The target was a rhodanese-related sulfurtransferase from the Terrabacteria group, possibly a single domain of it.

Target sequence: MSILADIQKWYASNCDGEWEHGFGITINTLDNPGWSVTINLKDTNLEGKNFEPFQNEASEERWIYCSVEENKFRGAGDETKLEEILKVFLDWAFVAKRRLVETARTAH

Starting minibinder: QKTLRDLLIILFKEYPNIPPNAIIPSLKGGEPIVIKFSNGITIIAKSKDEREVIYKGETQTASREEFKKELKEVHKEMKEEREKQQ

A model of the two together, with the target as the first chain:
Amino acid sequence: MSILADIQKWYASNCDGEWEHGFGITINTLDNPGWSVTINLKDTNLEGKNFEPFQNEASEERWIYCSVEENKFRGAGDETKLEEILKVFLDWAFVAKRRLVETARTAH
Amino acid sequence: QKTLRDLLIILFKEYPNIPPNAIIPSLKGGEPIVIKFSNGITIIAKSKDEREVIYKGETQTASREEFKKELKEVHKEMKEEREKQQ
């Protein structure tokens, strides 16, 4: 399934008449240049879930940073990184939806 | 009272691998952009050109270009310092 379809599905699954009015998803451009993605996690199944910061800086012009702080996912990256930011979020979000079924205990 | 440079040093001590561009806030649509860090640093883009860094009640202000310059310089210096200690 495409990243666009998956982000739409996640967003739709959290629309309950309240969350989308006060929170939701924000995608902005940066004058760095780049992209910023903010996703409010309060009252979602991702609230309180641990997130290891995802970061890479291949050069001054090629960079990405994603973190979770204060119940918000915050992703930023250079002008080529919008899709990767969304993929980082969705990979983390989908693991949360399947974690109890697939990882009841660590094999190692 | 701490300088802008001092506050950025505090930031990079706790976040040594964050790309500098990730913490250069951008203002869109006229609303302030606020980035809060778990170590108590807050960075605010109040306007196109005005940046604030707040830490434990102390506030430092800078232009967008001054903030960007100091951020990159501090990050580079601290990265070089870490590499010397390895």

Every structure and binding outcome described here was predicted by computation, not measured.

## Mutant 1: P19→M

P19, in a binder loop, rested against target E57, W63 and Y65. Predicted affinity for the P19→M variant went down, and the starting design remained the running best. The mutant could not be placed reliably on the target. Proline's compact ring probably both fitted the aromatic surface and stiffened the loop, which flexible methionine could not do.

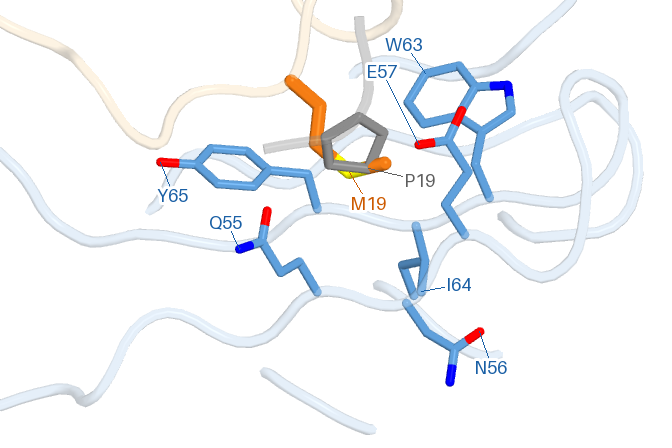
P19→M near target E57, W63 and Y65, with the old side chain gray, the new one orange and target residues blue. These views use one predicted model apiece and draw its polar contacts as dashes; the text counts only contacts that most of the models share.

## Mutant 2: N21→F

In the same loop, binder N21 lay against target W63 and hydrogen-bonded through its backbone to target N32 and through its side chain to the backbone of target E60. The change to phenylalanine made the predicted hold much looser. No dependable binding mode emerged, plausibly because the bulky ring could not replace the amide's hydrogen bond.

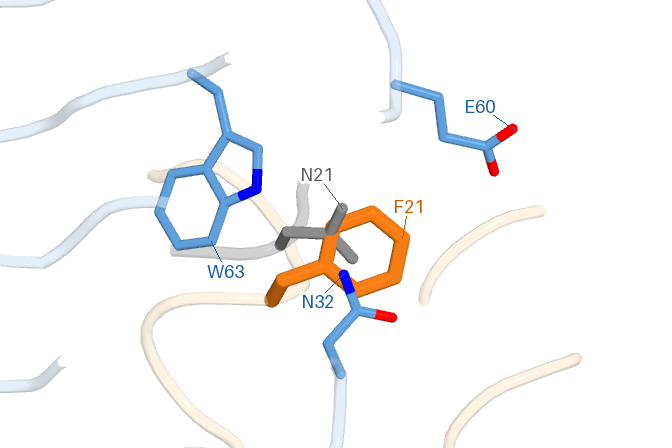
N21→F near target N32, E60 and W63.

## Mutant 3: N21→D

This substitution put an acid of similar shape in place of the binder amide that touched target N32, E60 and W63. Following N21→D, predicted binding was greatly reduced, leaving the complex uncertain. Shape alone seemed insufficient: aspartate cannot donate a hydrogen bond to a backbone carbonyl, and it brought negative charge near target E57 and E60.

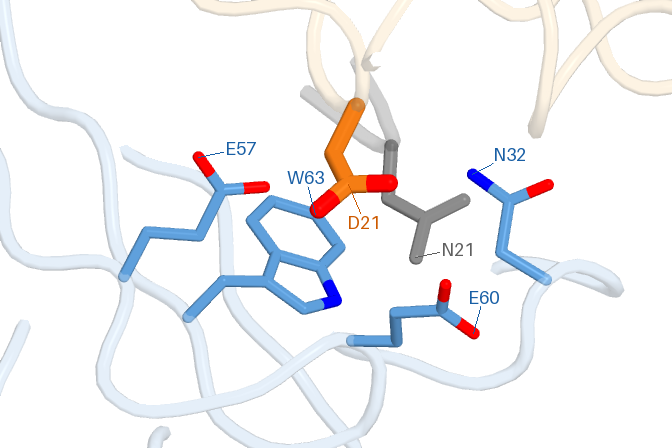
N21→D near target N32, E57, E60 and W63.

## Mutant 4: R51→F

R51, on the binder's third strand, had no lasting contact with the target. With R51→F in place, the binder was predicted to roughly match the running best, which was kept. Phenylalanine found no partner either, suggesting that the position lay outside the interface. Binder K28 lost its packing against target T29 at no evident cost.

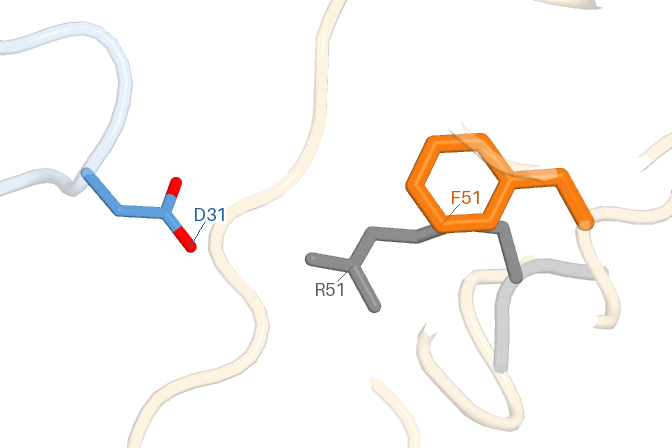
R51→F, with target D31 drawn.

## Mutant 5: P19→Q

Glutamine replaced the binder proline seated on target E57, W63 and Y65. Predicted affinity for this variant fell, and its position on the target was unresolved. A polar chain had fared like methionine, which pointed to proline's shape and rigidity as the likely requirement.

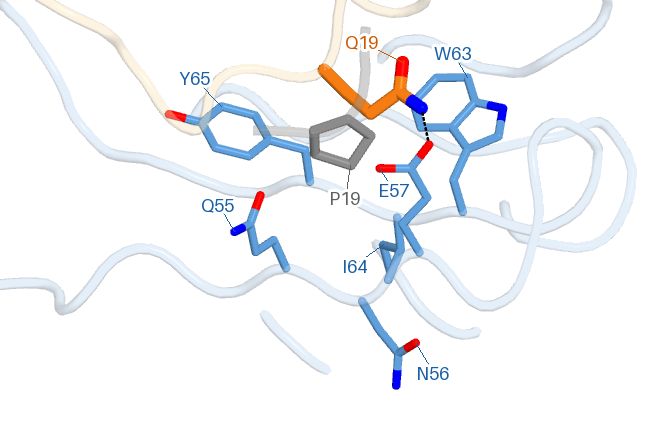
P19→Q near target E57, W63 and Y65.

## Mutant 6: I18→Y

Binder I18, also in the loop, leaned on target Y65. The substitution loosened the modelled hold on the target considerably. No trustworthy complex was obtained. Although aromatic rings can stack, tyrosine may have been too large for the space that branched isoleucine filled.

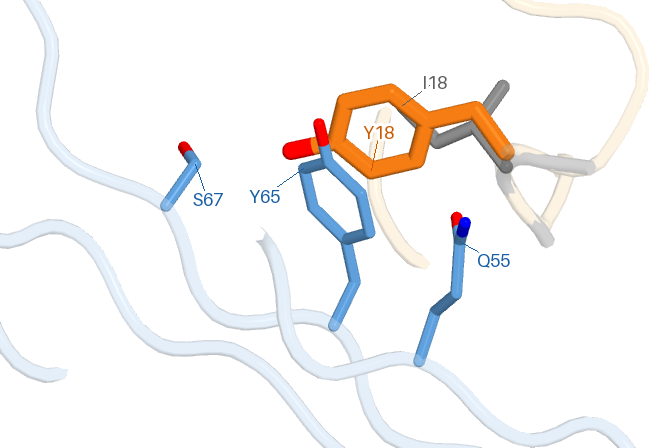
I18→Y laid onto the earlier design's pose, near target Q55, Y65 and S67.

## Mutant 7: S26→L

Binder loop residue S26 touched target L30 and hydrogen-bonded to the backbone of target D31. Following S26→L, predicted binding was essentially unaltered, and serine was retained. L26 bonded through its own backbone to both the backbone and side chain of D31. These main-chain bonds may have made the hydroxyl dispensable.

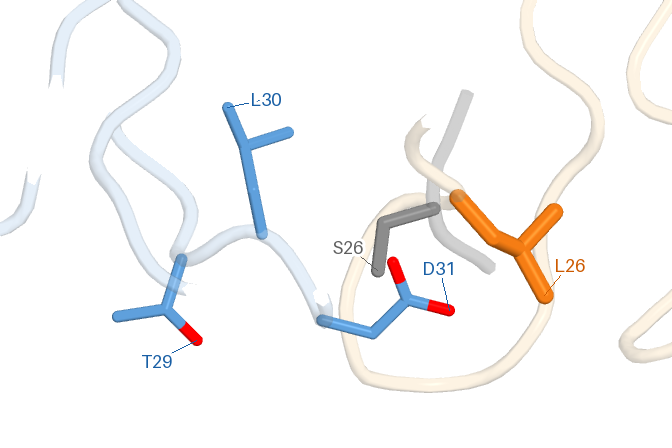
S26→L near target T29, L30 and D31.

## Mutant 8: A22→N

The methyl group of binder loop residue A22 sat against target W63 and Y65. With asparagine there, the binder was predicted to fall far short of the running best. The mutant had no well-defined placement, probably because a larger, polar group did not fit so close to the aromatic rings.

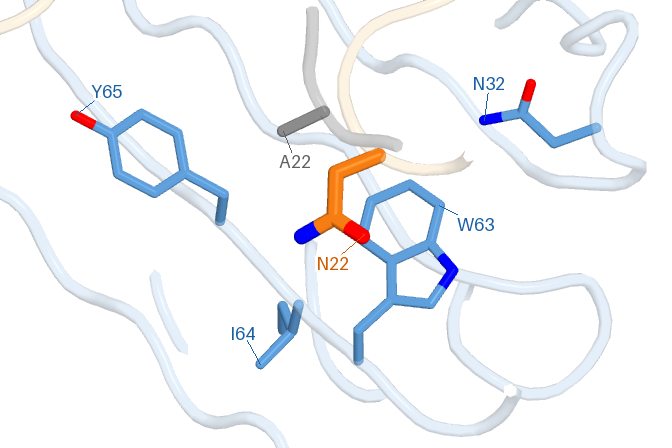
A22→N near target N32, W63, I64 and Y65.

## Mutant 9: L7→I

L7, in the binder's first helix, did not engage the target. Predicted affinity for the L7→I variant stayed about the same, and it was not carried forward. Isoleucine made no steady contact either. Binder K28 and K36 stopped packing against target T29 and E70, respectively, so those contacts seemed to matter little.

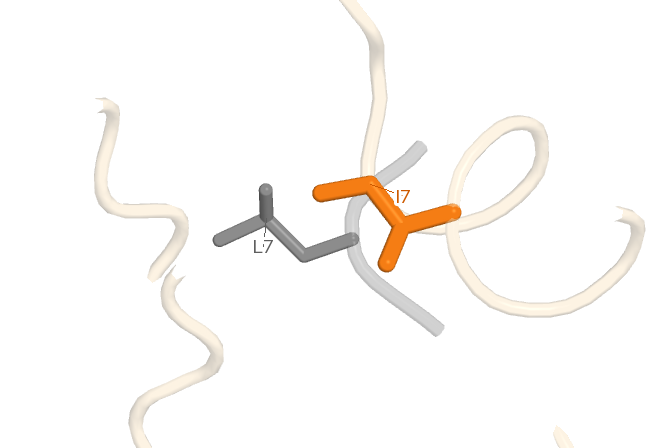
L7→I, with no target residue close enough to be drawn.

## Mutant 10: A22→G/V53→I/S63→T

Binder A22 nestled against target W63 and Y65, whereas binder strand residues V53 and S63 had no persistent target contacts. Together, the substitutions made the predicted hold looser. G22 only grazed target W63, Y65 and A76, binder I53 and T63 remained uninvolved, and binder K28 lost its packing on target T29. The missing methyl group was a plausible cause, though it was not tested alone.

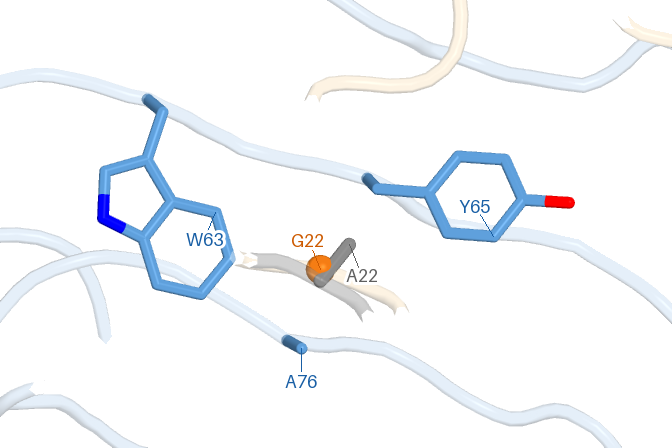
A22→G near target W63, Y65 and A76.

## Mutant 11: N17→I

Binder loop residue N17 lay alongside target Q55. Following N17→I, predicted binding was reduced, and no reliable arrangement was found. The original contact did little to explain this, although a branched, nonpolar residue may have suited the loop's shape or its polar neighbour less well.

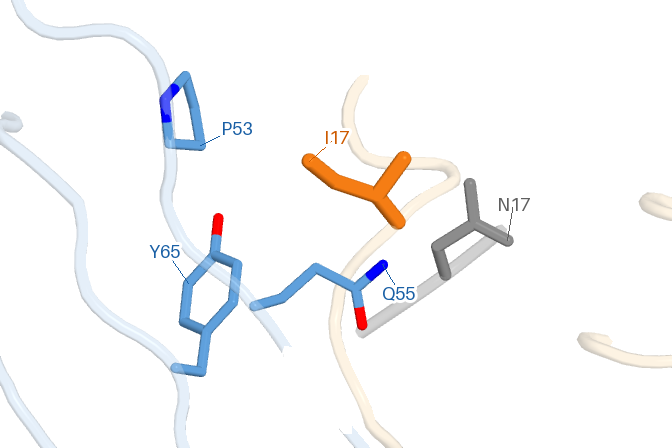
N17→I near target P53, Q55 and Y65.

## Mutant 12: K36→H

K36, on the binder's first strand, rested against target E70. With K36→H in place, the modelled binder was about level with the running best, still the starting design. Histidine merely brushed target E69 and E70. Lysine had formed no salt bridge there, so there was probably little to lose.

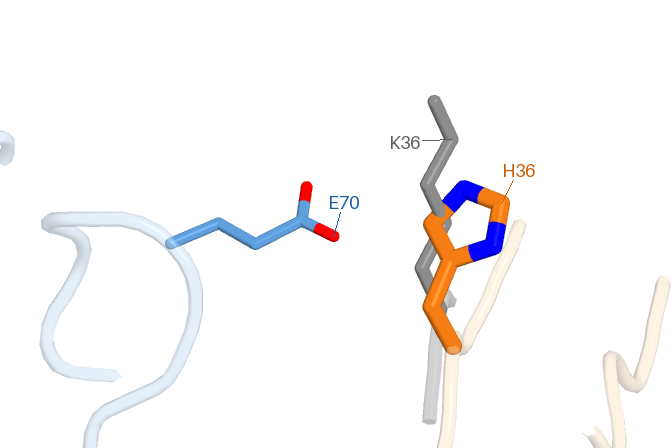
K36→H near target E70.

## Mutant 13: I24→M/P25→Q/I33→F

Binder loop residues I24 and P25 had only glancing contact with target N32 and D31, respectively, and binder strand residue I33 had no steady partner. Predicted affinity for the triple variant went up, and it became the running best.

Q25 now lay against target L30 and A76, while M24 skimmed target N32 and F33 skimmed target S36. Binder N21 gained a side-chain hydrogen bond to N32. Binder R64 lost its salt bridge with target D31, and binder K28 its packing on target T29. Glutamine's reach and a loop freed from proline may have helped, but no single substitution could be credited.

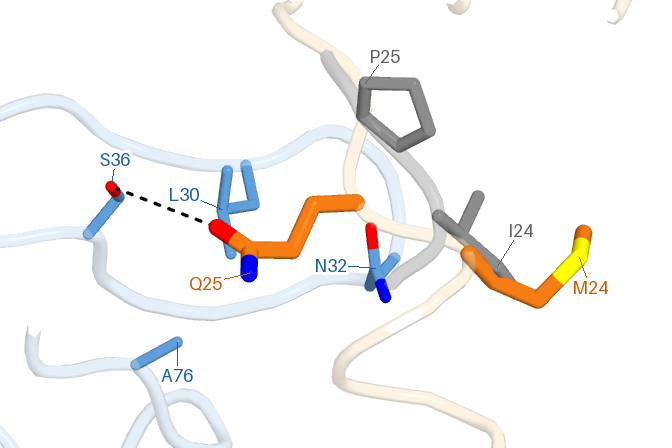
P25→Q and I24→M near target L30, N32, S36 and A76.

## Mutant 14: Q25→L/L27→V/F37→I

In the new running best, binder Q25 contacted target L30 and A76, binder L27 met target N28, and binder strand residue F37 lightly touched target E69. The combined change left the predicted hold far looser. None of the new side chains kept a steady target contact. Binder M24 gained a backbone hydrogen bond to target N32 and binder S26 settled against target D31, apparently without compensating. The shorter replacements may have lacked reach, though their effects were not separated.

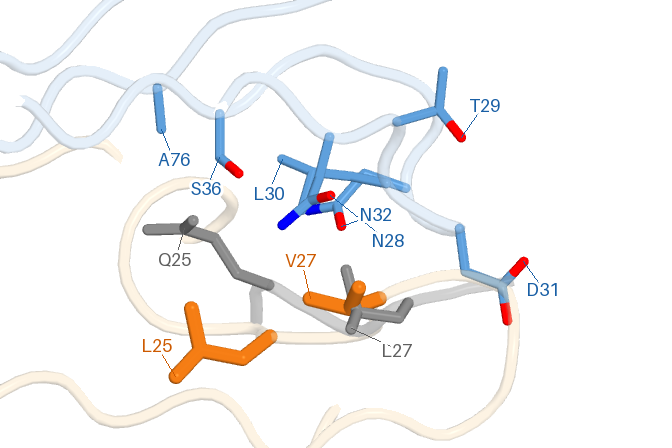
Q25→L and L27→V near target N28, L30, D31, N32 and A76.

## Mutant 15: P20→I

Binder loop residue P20 made only slight contact with target E57. Following P20→I, predicted binding was enhanced, and this mutant became the running best. The backbone of I20 hydrogen-bonded to E57. Binder K68 also gained a salt bridge with target E60, while binder K36 drew back from target E70. Proline has no backbone NH, so the benefit may have come more from supplying that donor than from isoleucine's side chain.

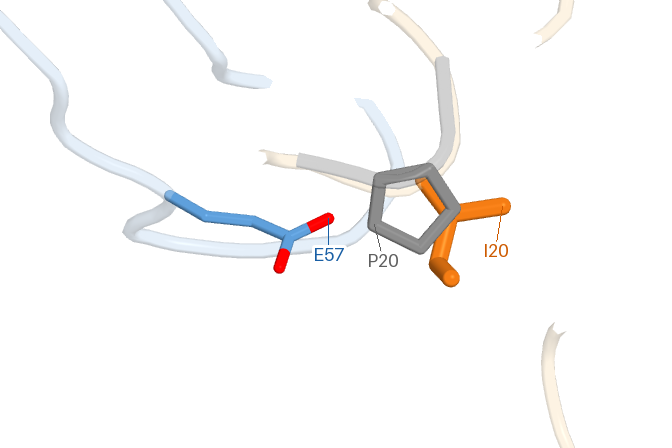
P20→I near target E57.

## Mutant 16: P19→Y/F33→E/S38→R

Binder P19 sat on target E57, W63 and Y65, while binder F33 and loop residue S38 just reached target S36 and E69, respectively. With these substitutions, the binder was predicted to underperform the running best by a wide margin.

It docked differently, with Y19 against target Y65 and R74 and hydrogen-bonded to the R74 backbone. Binder E33 had no stable contact, and the backbone of binder R38 bonded to target E69. Losing the proline's seat on W63 was a likely contributor, in line with the earlier single substitutions at P19.

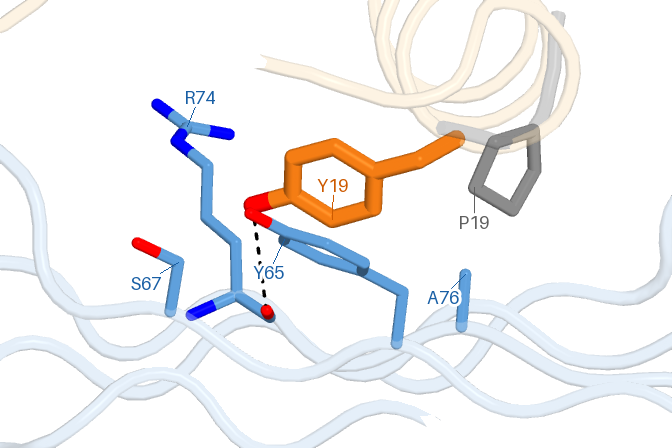
P19→Y, with the old binder laid onto the new pose, near target Y65, S67, R74 and A76.

## Mutant 17: I20→L/A22→D/K36→M

Binder I20 made a backbone hydrogen bond to target E57, binder A22 adjoined target W63 and Y65, and binder K36 was marginally in touch with target E69 and E70. Predicted affinity for this variant dropped sharply, with no credible binding mode. Leucine still offered a backbone NH, and position 36 had tolerated histidine. Suspicion therefore fell on the charged aspartate beside the aromatic rings, although it was not isolated.

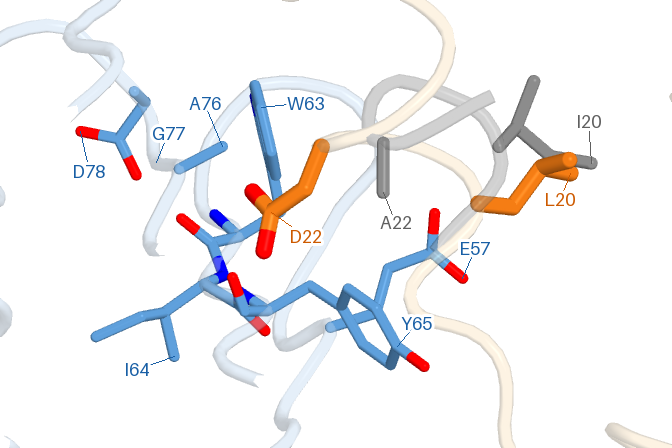
A22→D and I20→L laid onto the earlier design's pose, near target E57, W63, Y65 and A76.

## Mutant 18: N21→E/A22→L/R51→F

Binder N21 hydrogen-bonded to target N32 and the target E60 backbone and shared target W63 with binder A22, which also touched target Y65. Binder R51 had no regular partner. The change made the expected hold much looser, and the pose was indeterminate. R51→F alone had been neutral in the starting design, so the likelier causes were an acid replacing the amide, crowding by leucine, or both.

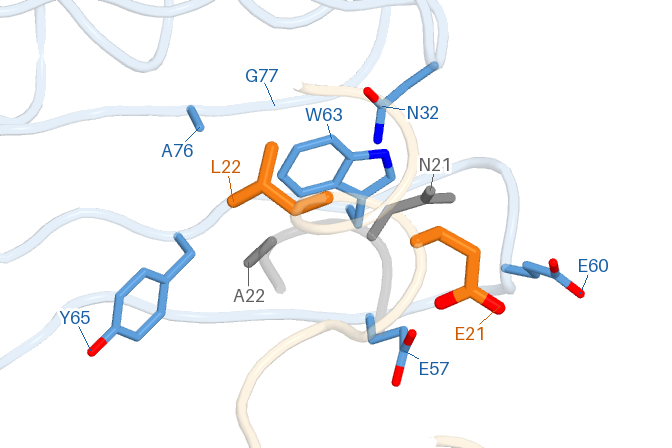
N21→E and A22→L laid onto the earlier design's pose, near target N32, E57, E60, W63 and Y65.

## The resulting design

The overall best was mutant 15, carrying P20→I/I24→M/P25→Q/I33→F. It had a confidently modelled interface and was predicted to bind far better than the starting design.

Final sequence: QKTLRDLLIILFKEYPNIPINAIMQSLKGGEPFVIKFSNGITIIAKSKDEREVIYKGETQTASREEFKKELKEVHKEMKEEREKQQ

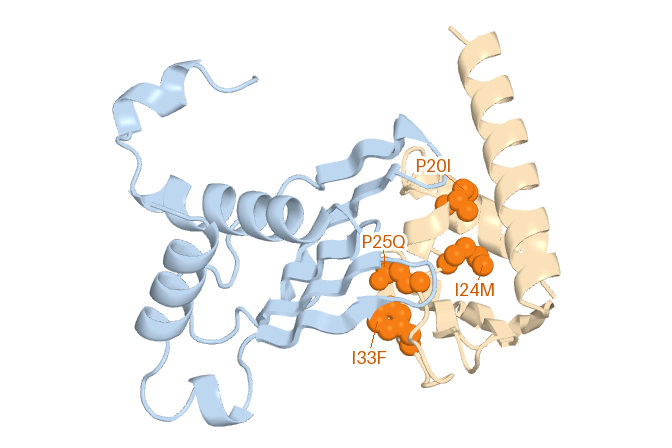
The whole final complex, with the target pale blue, the binder pale orange and side chains that differ from the start as orange spheres.

## What the target wanted

The predictions favored a closely fitted binder loop over target W63 and Y65, with branched I18, rigid P19 and small A22. They also favored a neutral amide at binder position 21 for hydrogen bonds to target N32 and the E60 backbone, and a backbone NH at position 20, supplied by isoleucine, for target E57.

Further along, the favored design placed binder Q25 against target L30 and A76, the backbone of binder S26 against target D31 and N32, and binder L27 against target N28. Binder K68 and K72, in the second helix, supplied positive charge for target E60. The single substitutions tried at binder positions 7, 26, 36 and 51 made little predicted difference.

The predictions argued against replacing binder P19, putting tyrosine at 18 or isoleucine at 17, and placing an acid or a bulky ring at 21. Every mutant that enlarged or removed the methyl group of A22 was also disfavored, as was the one that shortened Q25, L27 and F37 together.